# Side-chain requirements of a minibinder against a PhoU domain-containing protein

The target was a PhoU domain-containing protein from *Actinomadura*, possibly a single domain of it.

Target sequence: MLTALDALADQAEITMKIVRSGLDDLPLSGVVDALEFLMHNVEVLHQMVSAVNERAAQIREREVTERPAGTALETMDAALVTLGYGQETAMSMHRLLSLGRRELVLVDEGEV

Starting binder sequence: MTKEEAKEVWKKALEKIEKALDEYEENPSRENAIKALKTALSISGKDLVSALKAVIDELEEEIS

Predicted complex (target, then binder):
């Protein structure tokens, strides 16, 4: 998982640079393609965050049952809050990218 | 990155994104959609992944 996350981050940063440059200079069709790829990277991030969240919730449920007085519950609850922000951020980021892509597609079609 | 830093990374990114979404929804336009896109592009993918890695490391320590 950690190696896949490093690859995801590297791909996203390169793609974001391409999109940022393209908004100023490049043909919009190339920007739309790069943006579509970035949207898929964000979908993968959302899936990874969600999987970690599900695993954390399972661990928390086990700890509540087996060790109700332990300090692990505070750690698990803090992790679940953080993962919740991660899920919402990835979902909302995907929405922003989708809105931008839709507008760029319309501009590109009008320029043809 | 600490677990508190990870939460703040995601929280600040979310606030920035939600503000851009709200601005677009109040005045839907091509200009505001492109502005919202630029906001999304300003968020560091490495920071988001580092925050997730910090949470994974914390969960693995708790399991151990």

All structures and effects on binding described here were computed, not measured.

## Helix 1 and the turn into helix 3

The first mutant, E18Q, neutralised a glutamate on binder helix 1 that lay near the like-charged target Glu88. Predicted binding was essentially unchanged, and the starting design remained the running best. Gln18 only grazed target Ser92, and the repulsion it removed had probably been minor.

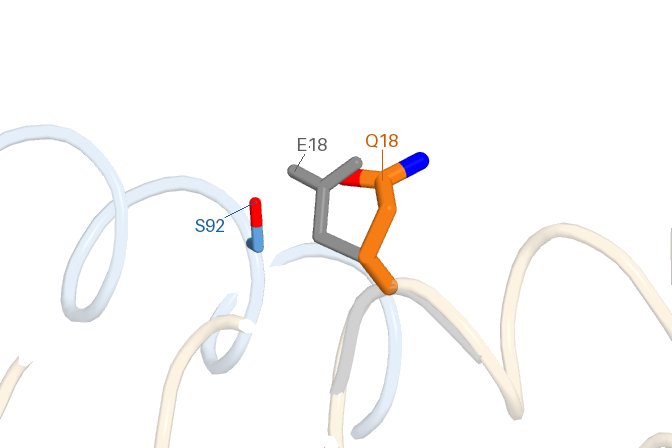
E18Q near target Ser92, with the old side chain in gray, the new one in orange and the target in blue. Dashes in these pictures mark polar contacts in a single prediction; the text counts only contacts that most of the models share.

W10A truncated a helix 1 tryptophan that lay against target Val49, Thr82, Tyr85 and Gly86 and shared a backbone hydrogen bond with Thr89. The substitution was predicted to be neutral and was not retained. Ala10 kept only the contact with Tyr85, but binder Leu14 took over hydrogen bonding to Thr89 and binder Leu52 reached target Leu83, which may have compensated.

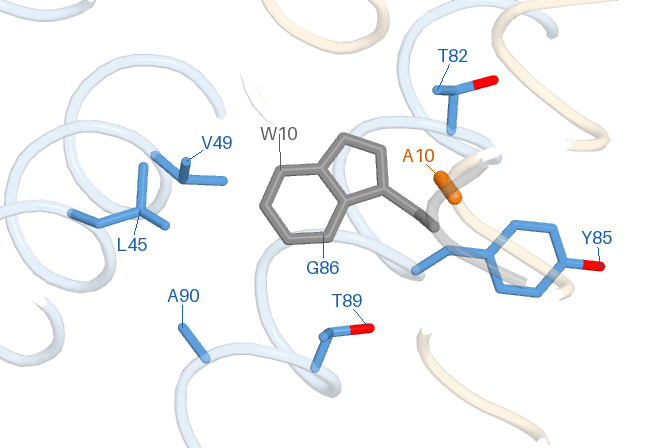
W10A with target Val49, Thr82, Tyr85, Gly86 and Thr89.

Early in helix 3, K46S shortened a lysine that rested on target Glu13. The mutant was predicted to bind about as well as the running best and was set aside. Ser46 scarcely reached target Ala9 and Glu13, suggesting that the long, positive side chain had added little.

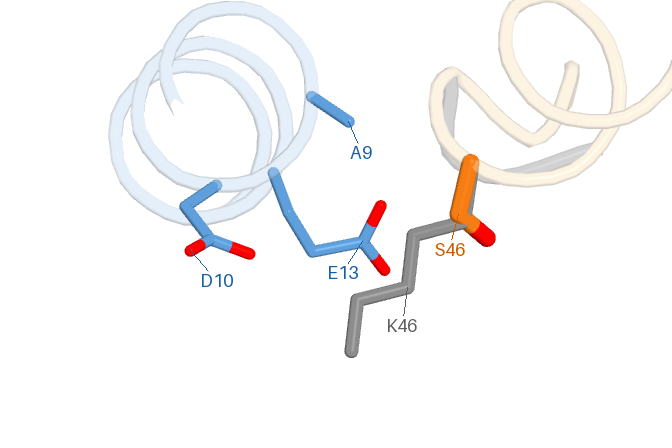
K46S beside target Ala9, Asp10 and Glu13.

I43W enlarged a residue in the preceding loop, where isoleucine contacted target Met93. Predicted binding was far weaker, so Ile43 stayed. Trp43 still met Met93 and binder Ser44 gained a hydrogen bond to target Glu13, but binder Ala20, Leu21 and Ile56 lost contact with target Leu96, Arg95 and Met1, respectively. The bulky indole may have altered how the helices were seated.

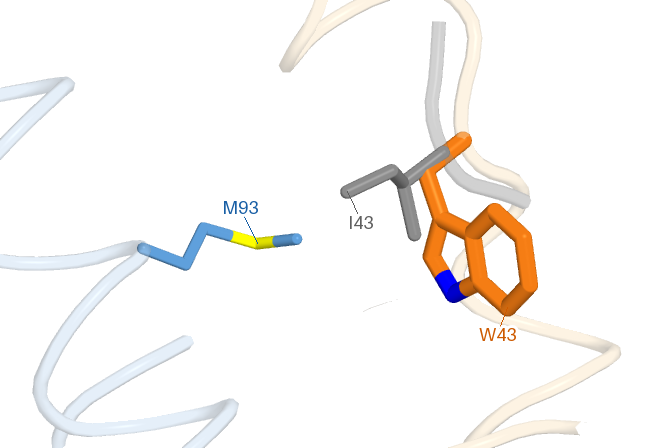
I43W against target Met93.

## The chain ends and the face of helix 1

K3L+E62A altered both ends of the binder. Lys3 in helix 1 had only brushed target Thr75 and Thr82, while Glu62 in helix 3 lay against target Ala72, Thr75 and Met76. The pair was predicted to improve binding and became the running best. Leu3 settled on target Ala78, Ala79 and Thr82, Ala62 retained Thr75, and binder Leu59 reached Ala79. Leucine plausibly suited this alanine-rich patch, although neither substitution was tested alone.

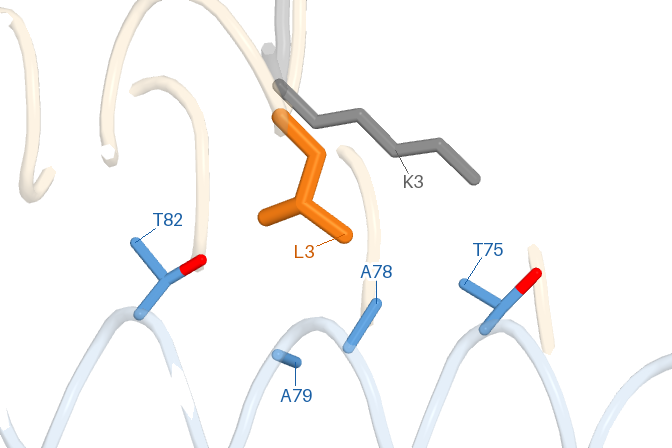
K3L with target Thr75, Ala78, Ala79 and Thr82.

L21H placed a polar ring in helix 1, where leucine had contacted target Arg95 and Leu96. Predicted binding hardly differed from that of the running best, which was kept. His21 maintained contact with Leu96 alone, so the contact with Arg95 appeared dispensable.

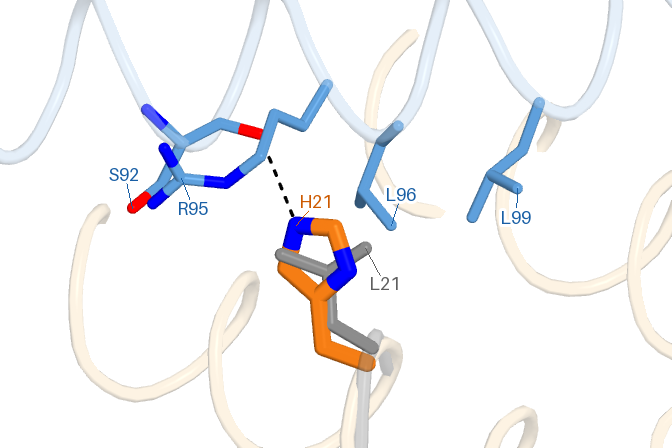
L21H among target Ser92, Arg95, Leu96 and Leu99.

L3Y+I43M replaced both the leucine on target Ala78, Ala79 and Thr82 and the loop isoleucine on target Met93. This mutant was predicted to bind much worse and was discarded. Tyr3 preserved the leucine's contacts and added hydrogen bonds to Thr82 and the backbone of both alanines. Met43, however, only skimmed target Met16, Arg20 and Met93, and binder Leu48 and Leu52 lost hydrophobic contacts. Together with I43W, this cast suspicion on the loss of the branched isoleucine, without excluding a cost from tyrosine.

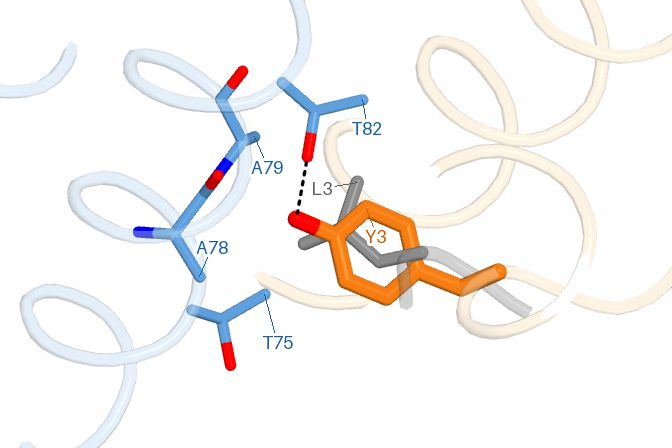
L3Y with target Thr75, Ala78, Ala79 and Thr82.

E18D shortened binder Glu18, which in this model of the running best lightly touched target Ser92. The predicted effect was neutral, and glutamate was retained. Asp18 formed a hydrogen bond to Ser92, perhaps worth little because water competes for such partners.

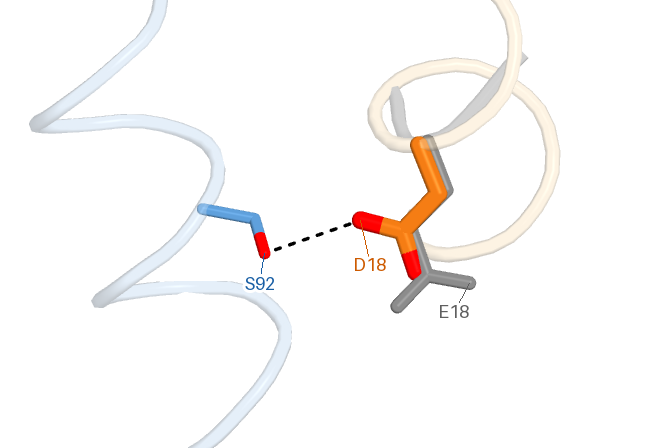
E18D next to target Ser92.

In L14P+I56F, the substituted residues were a helix 1 leucine contacting target Tyr85, Glu88 and Thr89, and a helix 3 isoleucine contacting target Met1 and Val52. The combination was predicted to be strongly deleterious and was dropped. The binder could not be placed reliably on the target, so no new contacts could be assigned. Proline lacks the amide hydrogen needed within a helix and was the likelier cause, though its effect was not isolated.

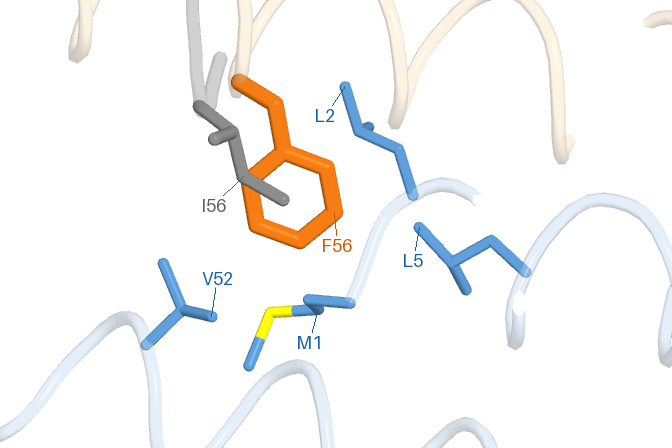
I56F with target Met1, Leu2, Leu5 and Val52.

L3R+K11A exchanged the leucine on target Ala78, Ala79 and Thr82 for arginine and trimmed a helix 1 lysine lying on target Tyr85. Predicted binding stayed about level, and neither substitution was carried forward. Arg3 covered the same patch and hydrogen-bonded to Thr82, while Ala11 still met Tyr85. The aliphatic stem of arginine may have stood in for leucine.

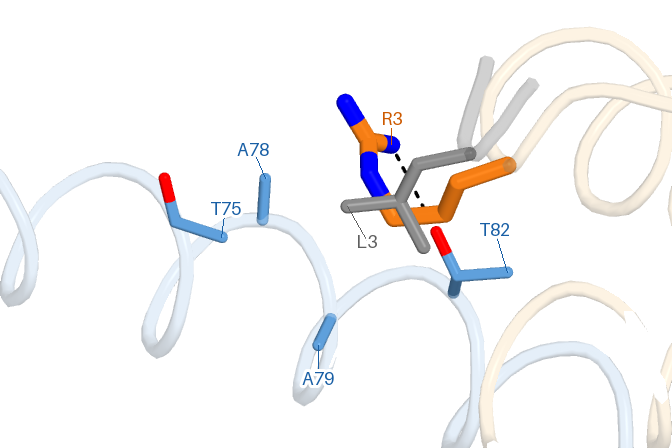
L3R with target Thr75, Ala78, Ala79 and Thr82.

K11Y+A13Q replaced the same lysine on target Tyr85, along with nearby binder Ala13, which marginally touched target Thr89. Together they were predicted to impair binding, and the running best stood. Tyr11 and Gln13 had the same partners as their predecessors, while binder Leu3 lost target Thr82. These small differences did not clearly explain the result.

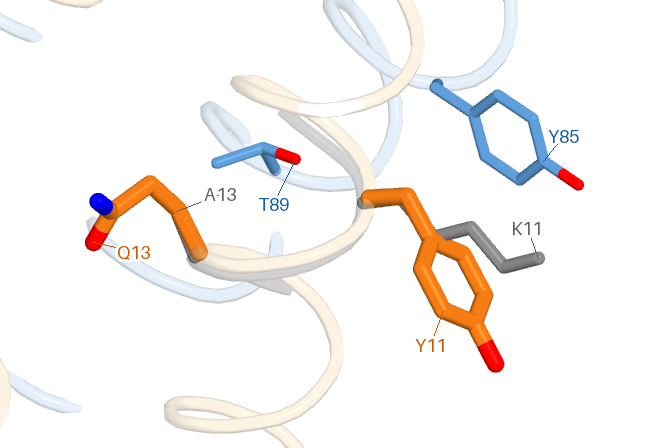
K11Y+A13Q opposite target Tyr85 and Thr89.

## Helix 3 and its neighbouring helices

G45F added an aromatic ring at the start of helix 3, where glycine had offered only a backbone hydrogen bond to target Glu13. Predicted binding was stronger, and this mutant, still carrying K3L+E62A, became the running best. Phe45 kept the hydrogen bond and nestled among target Leu8, Ala9, Ala12, Glu13, Asn41, Val42 and Leu45. The ring probably filled a largely nonpolar hollow between target helices that glycine had left empty.

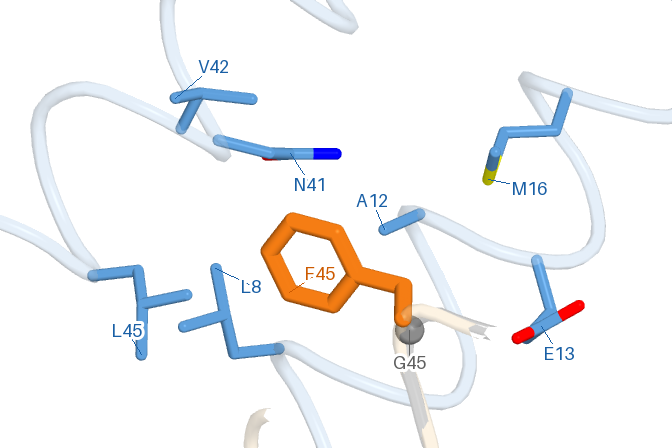
G45F among target Leu8, Ala12, Glu13, Met16, Asn41, Val42 and Leu45.

W10F+E61K changed the tryptophan, which now contacted target Val49, Thr82, Leu83, Tyr85 and Gly86, and a helix 3 glutamate with no consistent target partner. The pair was predicted to be neutral and was not adopted. Phe10 lost Val49 and Leu83 but kept the rest, as well as the backbone hydrogen bond to target Thr89, and Lys61 found no lasting partner. A smaller ring appeared sufficient.

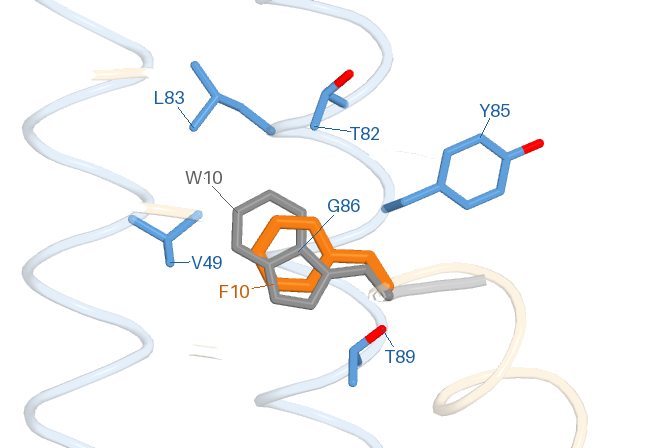
W10F with target Val49, Thr82, Leu83, Tyr85, Gly86 and Thr89.

I56Y introduced tyrosine where the helix 3 isoleucine met target Met1 and Val52. The mutant was predicted to bind about equally well, and Ile56 remained. Tyr56 lay on target Met1 and Leu2, and binder Glu60 gained a salt bridge to target Arg55, while binder Leu37 and Phe45 lost some packing. This tolerance of a ring supported proline as the main liability in L14P+I56F.

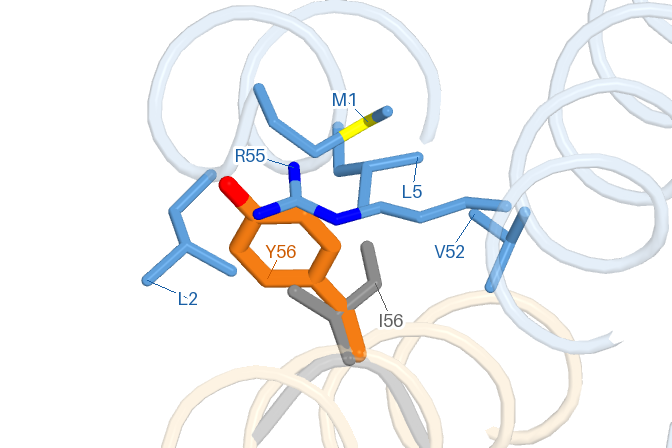
I56Y with target Met1, Leu2, Leu5, Val52 and Arg55.

On helix 2, R30D reversed the charge of an arginine that formed a salt bridge with target Glu103 and touched target Val107. Predicted binding changed little, and the running best was kept. Asp30 stayed against Glu103 despite their like charges, possibly because solvent screened this edge of the interface.

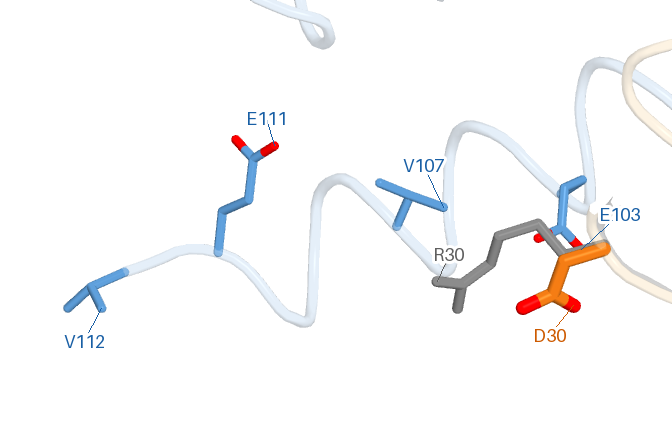
R30D near target Glu103, Val107, Glu111 and Val112.

W10F alone replaced the tryptophan spanning target Val49, Thr82, Leu83, Tyr85 and Gly86. It had no appreciable effect on predicted binding and was not retained. Phe10 again gave up Val49 and Leu83, while binder Leu48 reached target Thr89. As with W10A, neighbouring residues may have made up for the missing indole.

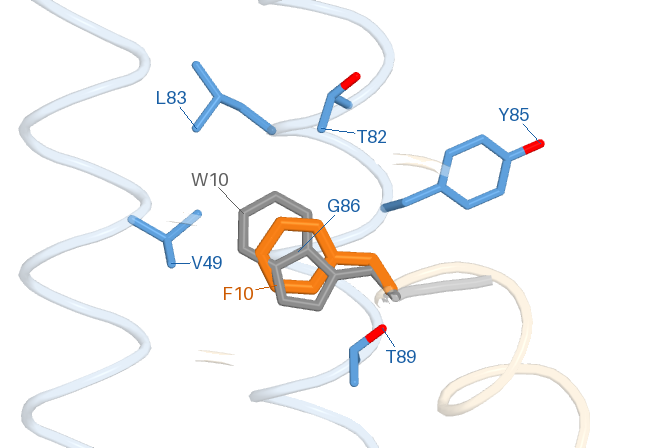
W10F beside target Val49, Thr82, Leu83, Tyr85, Gly86 and Thr89.

## The interface as a whole

The best design overall was K3L+G45F+E62A. It was predicted to bind far better than the starting design, and its interface was modelled with confidence.

Final binder sequence: MTLEEAKEVWKKALEKIEKALDEYEENPSRENAIKALKTALSISFKDLVSALKAVIDELEEAIS

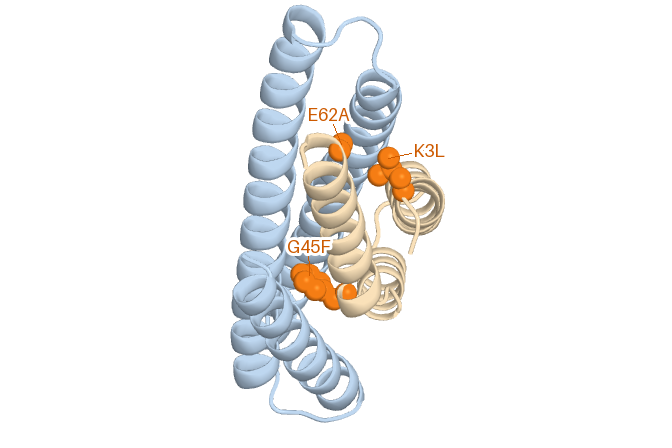
The final complex, with the target in pale blue, the binder in pale orange and the substituted binder side chains Leu3, Phe45 and Ala62 as orange spheres.

The predictions favoured a binder that covered the target's helices with mostly nonpolar side chains. The clearest preference was for phenylalanine at binder position 45, reaching between target Leu8, Ala12, Val42 and Leu45. Leu3, on target Ala78 and Ala79, was favoured jointly with a small Ala62, although arginine at position 3 served comparably alongside K11A. Binder Ile17, Leu37, Leu41, Val49, Leu52, Val55 and Leu59 supplied much of the remaining modelled hydrophobic surface, but were never varied.

Extensive contact did not always imply a requirement. Binder position 10 accepted tryptophan, phenylalanine or alanine, position 21 accepted histidine and position 56 tyrosine. Altering the charge at positions 18, 30 or 46 barely moved predicted binding, and added hydrogen bonds brought no dependable gain.

The predictions favoured keeping isoleucine at binder position 43 and avoiding tryptophan there. They also argued against L3Y+I43M, K11Y+A13Q and, by inference, proline within helix 1. Overall, they favoured filling vacant nonpolar space on the target while preserving the binder's loop and helices.